# Recognition of a LysR family regulator by a nanobody

The target was a LysR family transcriptional regulator from Pseudomonadota, possibly a single domain of it.

Target sequence: MKPGESATETVLVDRERTIGFMGEAGRVYSTPSMVSDVEYACLRLIQKHLPEGQSSVGGHVAVDHLAPTPLGARVRISVTVTAVDGRRVTLDARVHDAIELVGSGTHVRHVVDIARQIRRIEDKSRRLAEGDV

The site comprised a strand and acidic loop (T8 to R17), a helix bearing E39, Y40 and L43, and neighbouring strands and helix around V57 and I114. The binder was a 122-residue nanobody, numbered sequentially.

Starting sequence: QVQLVESGGGSVQPGESLRLSCQASGRTSSLNGMAWYRQAPGKQRELVARIAKGNRPTYGDSAWGRFTISRDNTRNTVYLQMTSLNVEDTAVYYCNGDNFYPGSLLPGTEYWGRGTQVTVSS

Computed backbone of the complex, before any changes:
Amino acid sequence: MKPGESATETVLVDRERTIGFMGEAGRVYSTPSMVSDVEYACLRLIQKHLPEGQSSVGGHVAVDHLAPTPLGARVRISVTVTAVDGRRVTLDARVHDAIELVGSGTHVRHVVDIARQIRRIEDKSRRLAEGDV
Amino acid sequence: QVQLVESGGGSVQPGESLRLSCQASGRTSSLNGMAWYRQAPGKQRELVARIAKGNRPTYGDSAWGRFTISRDNTRNTVYLQMTSLNVEDTAVYYCNGDNFYPGSLLPGTEYWGRGTQVTVSS
């Protein structure tokens, strides 16, 4: 996997991706949903370059939400690998609706061995449980 | 352990439609996403569509506008409705299930079906 690898995905701004506190006419693509969609796109781009037994975990995400997109509209999420430093992968993200750029950001993921990461989590879970009464 | 079984593949002419089905069995409660990928001869496997338990679809570039993914969580089944098929849609279509939650330090895994052939030719 090298800098310059890219992918584009399209999502529908469905109800579950919106914030509805302004009523139905005010339902727009939420910032948490945009962050989630960016993270999934980055994960999938990285995953296609990984051998069996490896995955990635998120270490940093920053997204500027630049414009609203209403319920029922479509957004295109474009992600590009900008740096690879060992197991650390840095990506750039751009999010467009049909009219304009609506989001941009940076994401960092770390490639991990799945079995090793699961053991690390299980060890911590055991240590926390031993502290309970 | 999740097993995925595809059905509905076959040969069609350009402009026709097909509906693919995939049924998951085993430890299906751990699944977050179910998806369709495809691999044409000489190409890398690519995402066609993914749908999460919350009915949140995502489409790859090739599928937007022509293909629809849907999911029946009570039957653990995912469908791909393909319309306006052309020769470039000829590929093996693979069902995929995942437990990816990218905003966590928990690494996900994915499961693959054997694939079903879709051939579009006159």

All structures and binding outcomes here came from prediction, and none was measured. Every replacement was made in the binder, on the best design so far.

## 1. N55→D

N55, in CDR2, only grazed target D14. Carrying N55→D, the binder was predicted to bind far worse than the starting design. No reliable pose emerged, perhaps because the new carboxylate was repelled by target D14 and E16.

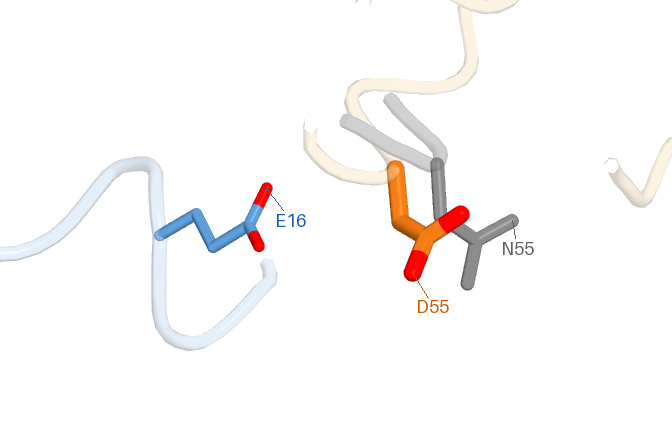
N55→D near target E16, with the old side chain gray, the new one orange and target residues blue. Throughout, dashed lines are the polar contacts of just the one model drawn; the text follows the consensus of the predictions, so the two can differ.

## 2. P102→D

P102, in CDR3, rested against target E39, Y40 and L43, and its backbone hydrogen-bonded to R109. Modelling indicated that P102→D severely impaired binding. The complex could not be placed with confidence. Losing proline's compact, backbone-restraining ring was a likely cause, possibly aggravated by negative charge beside E39.

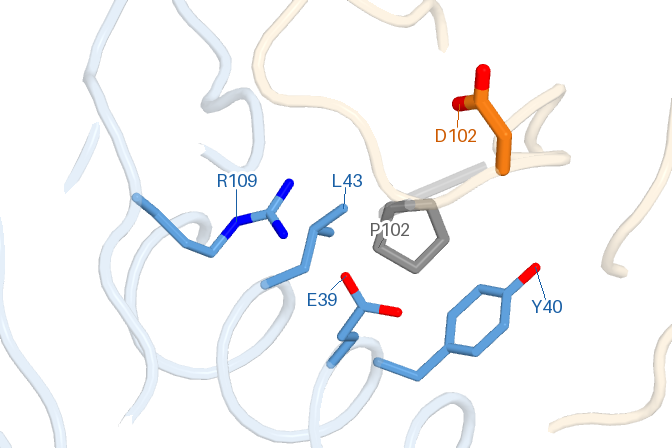
P102→D laid onto the earlier pose, with target E39, Y40, L43 and R109.

## 3. E110→Q

E110, in CDR3, lay in slight contact with target Q47. For E110→Q, the predicted verdict was an improved binder, and the replacement was kept. Glutamine remained just as peripheral, while binder T58 gained a hydrogen bond to target R17. The local contacts did not explain the benefit.

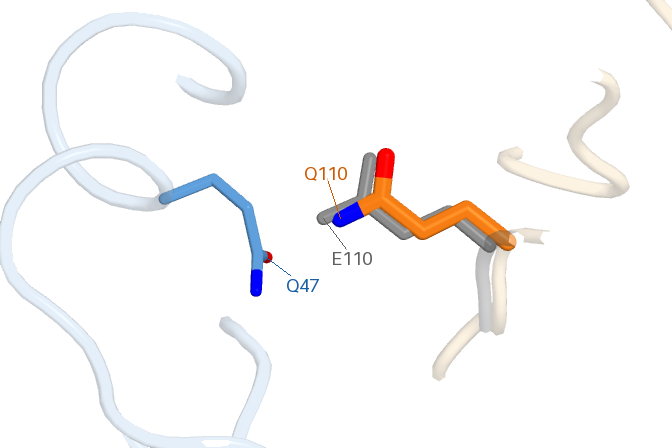
E110→Q beside target Q47.

## 4. G103→R

G103, in CDR3, brushed target E39. Computed against the best design so far, G103→R was strongly unfavorable and gave no dependable pose. Although arginine could in principle pair with E39, the loop may have needed glycine's small size or backbone freedom.

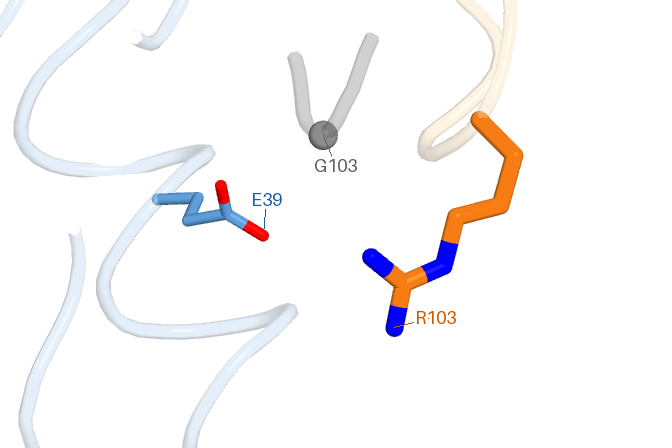
G103→R laid onto the earlier pose, with target E39.

## 5. P102→G

P102→G removed the ring that lay against target E39, Y40 and L43. It greatly hurt predicted binding, leaving no credible pose. Glycine added no charge, which suggested that losing proline's packing and rigidity was costly in itself.

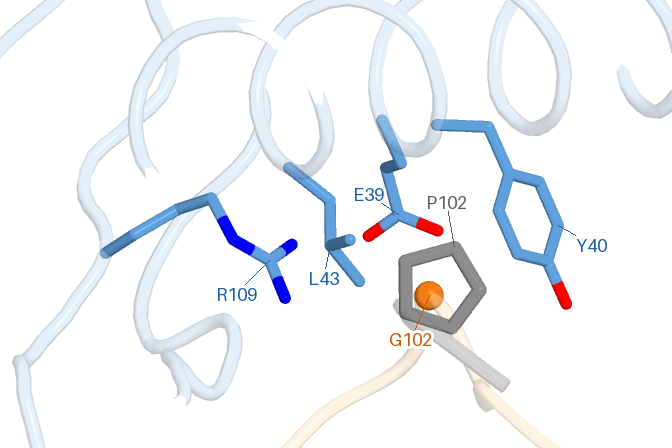
P102→G with target E39, Y40, L43 and R109.

## 6. P102→L

P102→L put a larger hydrocarbon where proline met target E39, Y40 and L43. With it, the binder was expected to bind far worse, and its placement was uncertain. Hydrophobicity alone apparently could not substitute for the ring's geometry.

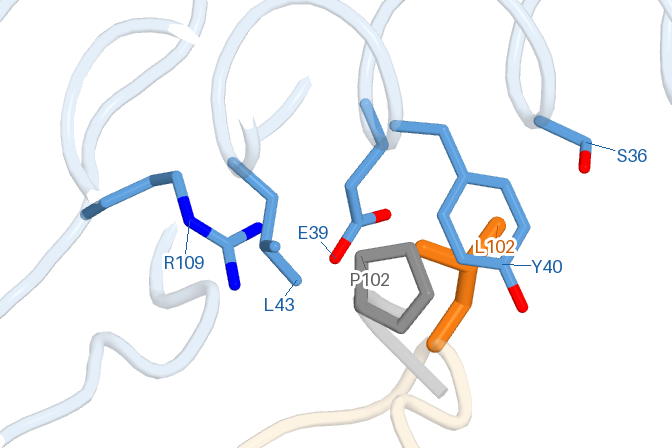
P102→L with target S36, E39, Y40, L43 and R109.

## 7. P57→V

Binder P57, in CDR2, made a backbone hydrogen bond to target R17. In the model, P57→V enhanced binding, and it was carried forward with Q110. The bond persisted and no new contact appeared. Valine favors extended backbones and may have fitted better alongside the target strand.

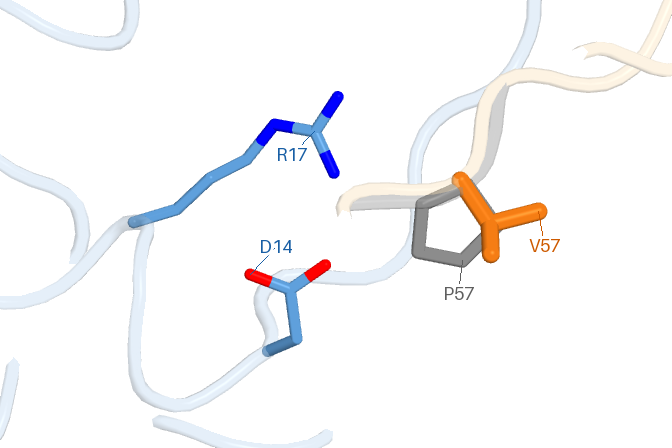
P57→V near target D14 and R17.

## 8. F100→N

F100, in CDR3, leaned on target L43 and Q47, with a backbone hydrogen bond to Y40. F100→N was predicted to be a badly impaired binder. No trustworthy pose remained, probably because a small amide could not cover the helix surface as the aromatic ring had.

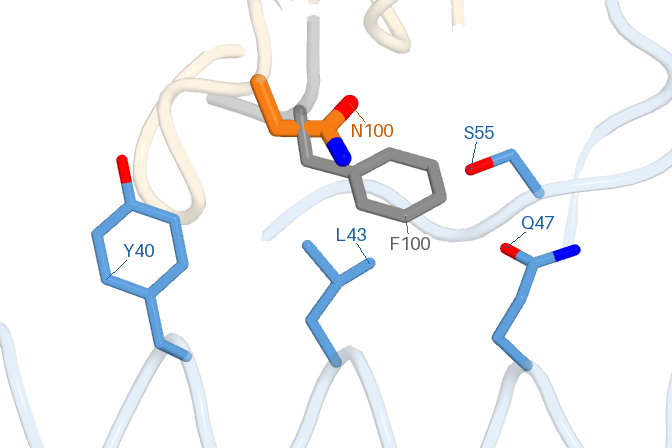
F100→N with target Y40, L43, Q47 and S55.

## 9. S104→K

S104, in CDR3, skimmed target V57 and G58. The computed outcome of S104→K was strongly negative. Lysine made the same marginal contacts, while binder P107 lost its packing against target I118. A long, charged side chain may have disturbed the loop, though the contacts hardly accounted for so large an effect.

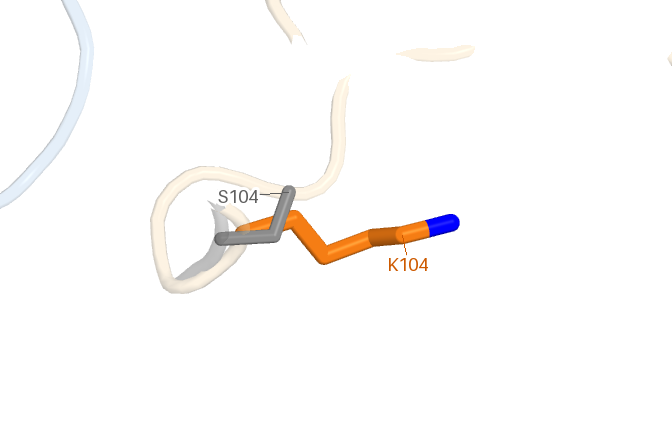
S104→K, with no target residue close enough to be drawn.

## 10. G108→S

G108, in CDR3, lightly touched target S55 and I114. G108→S sharply reduced predicted binding and yielded no convincing pose. Even a small side chain may have crowded the target or disfavored a backbone conformation accessible to glycine.

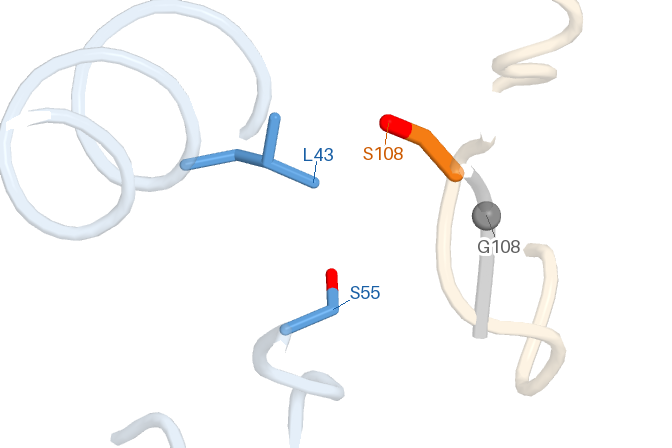
G108→S near target L43 and S55.

## 11. L105→I

L105, in CDR3, lay against target V57 and hydrogen-bonded through its backbone to Q117. With L105→I, the binder was predicted to bind worse. The bond survived, but packing against target V57 was lost, as was that of binder P107 against I118. Binder R56 and L106 gained contacts with target D14 and I121, respectively. Isoleucine's branching close to the backbone may have shifted the loop.

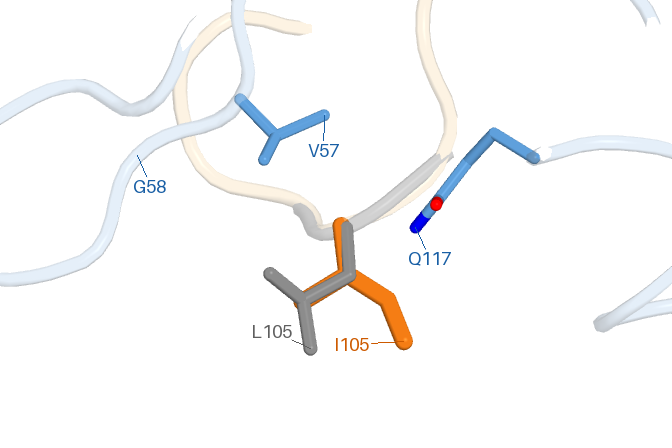
L105→I with target V57, G58 and Q117.

## 12. P102→S

P102→S set a small hydroxyl where proline contacted target E39, Y40 and L43. Modelled binding was greatly weakened. Serine retained contact with E39 and Y40 and the backbone bond to R109, and both it and binder G103 gained hydrogen bonds to E39. However, packing on L43 disappeared, and binder P107 lost target I118. The new polar contacts apparently could not compensate for the ring.

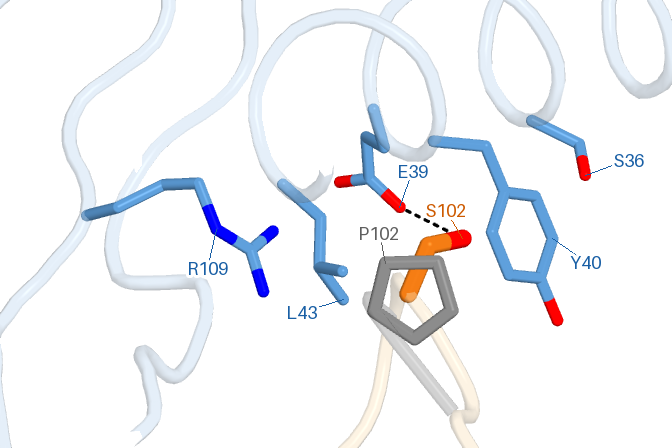
P102→S with target S36, E39, Y40, L43 and R109.

## 13. L105→F

L105→F introduced an aromatic ring where leucine touched target V57. The prediction was a roughly equivalent binder, and leucine was retained. The backbone bond to target Q117 remained, while packing against target V57 vanished. That packing therefore seemed dispensable, and its loss was unlikely to explain isoleucine's penalty.

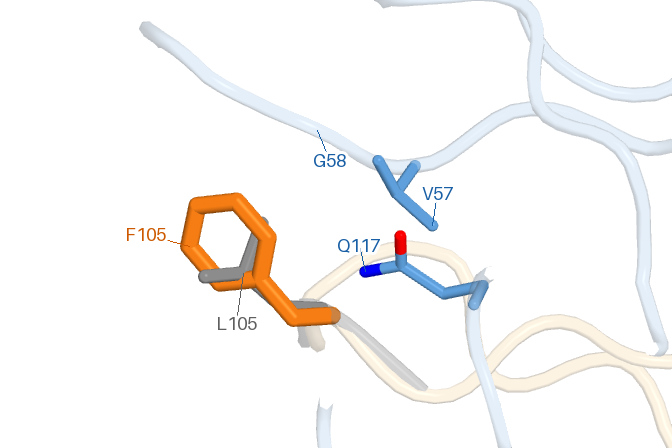
L105→F with target V57, G58 and Q117.

## 14. R56→G

R56, in CDR2, lay against target E16 and R17, forming a salt bridge with D37 but sitting near the like charge of R17. The computed effect of R56→G was positive, and it joined V57 and Q110 in the binder. The backbones of G56 and binder N55 now hydrogen-bonded to target E16. Binder V57 gained packing against target L12 and a backbone bond to D14. Relief of bulk and repulsion probably let CDR2 settle closer, outweighing the lost salt bridge.

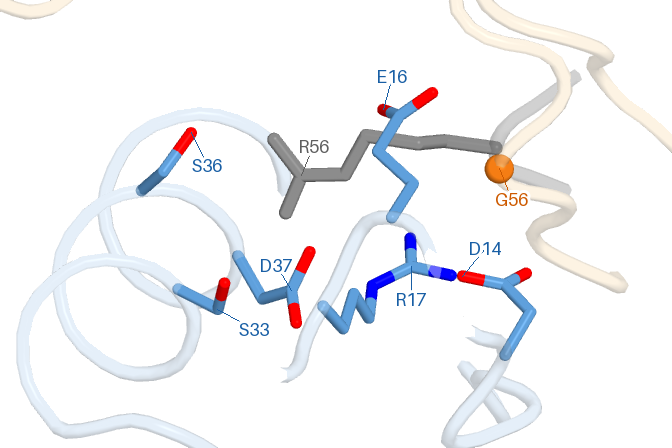
R56→G with target D14, E16, R17, S33, S36 and D37.

## 15. Y59→Q

Y59, in CDR2, paired backbone to backbone with target T10. Y59→Q hurt predicted binding. The pairing held, but binder V57 no longer packed against target L12, nor binder P107 against V112. Tyrosine may have helped indirectly, by supporting the binder's strand.

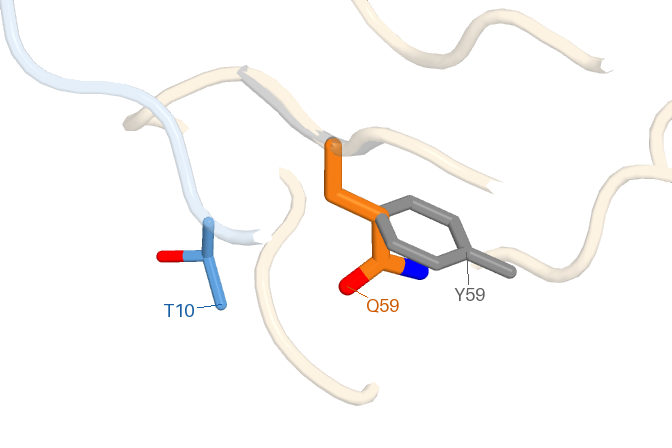
Y59→Q beside target T10.

## 16. T58→N

T58, in CDR2, rested on target E9 and V11 and hydrogen-bonded to R17. Carrying T58→N, the binder was predicted to bind far worse. Asparagine bonded to both E9 and R17 but gave up threonine's packing, and binder P107 lost contact with target V112. Threonine's methyl group and preference for strands probably mattered more than added hydrogen bonding.

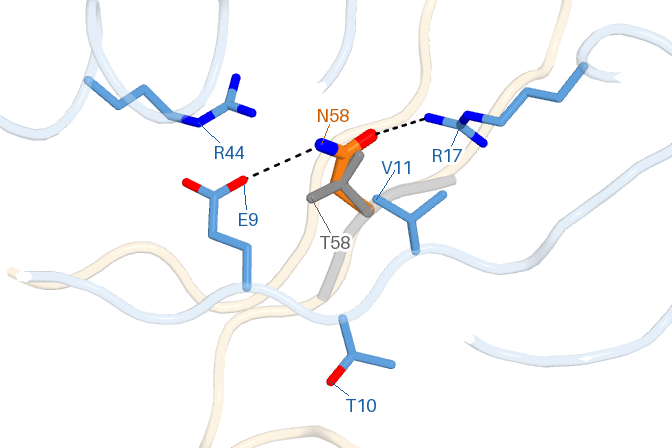
T58→N with target E9, T10, V11, R17 and R44.

## The final design

The best design combined R56→G, P57→V and E110→Q. It was predicted to bind far better than the starting nanobody, with a confidently modelled interface.

Final sequence: QVQLVESGGGSVQPGESLRLSCQASGRTSSLNGMAWYRQAPGKQRELVARIAKGNGVTYGDSAWGRFTISRDNTRNTVYLQMTSLNVEDTAVYYCNGDNFYPGSLLPGTQYWGRGTQVTVSS

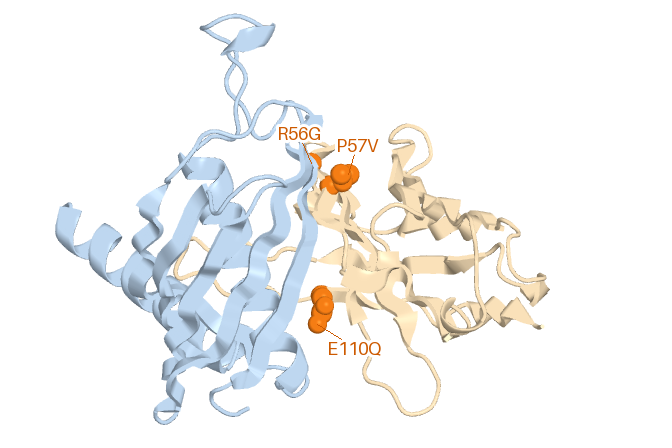
The final complex, with the target pale blue, the binder pale orange and side chains that differ from the start as orange spheres.

## What the target asked of a binder

Along the target's T10 to R17 segment, the predictions favored close backbone contact from CDR2. The preferred binder residues were glycine at 56, valine at 57 against target L12, threonine at 58 against target E9 and V11, and tyrosine at 59. Aspartate at 55, near the target's acidic loop, was strongly disfavored.

In CDR3, they favored aromatic F100 and the ring of P102 against the target helix bearing Y40 and L43, with glycines at 103 and 108, serine at 104 and neutral glutamine at 110. Position 105 accepted leucine or phenylalanine better than isoleucine. Binder P107, never replaced, lay against target V57, V112, I114 and Q117.

The predictions argued against long, charged side chains at 103 and 104, and against trading well-fitted packing at 58 or 102 for extra hydrogen bonds.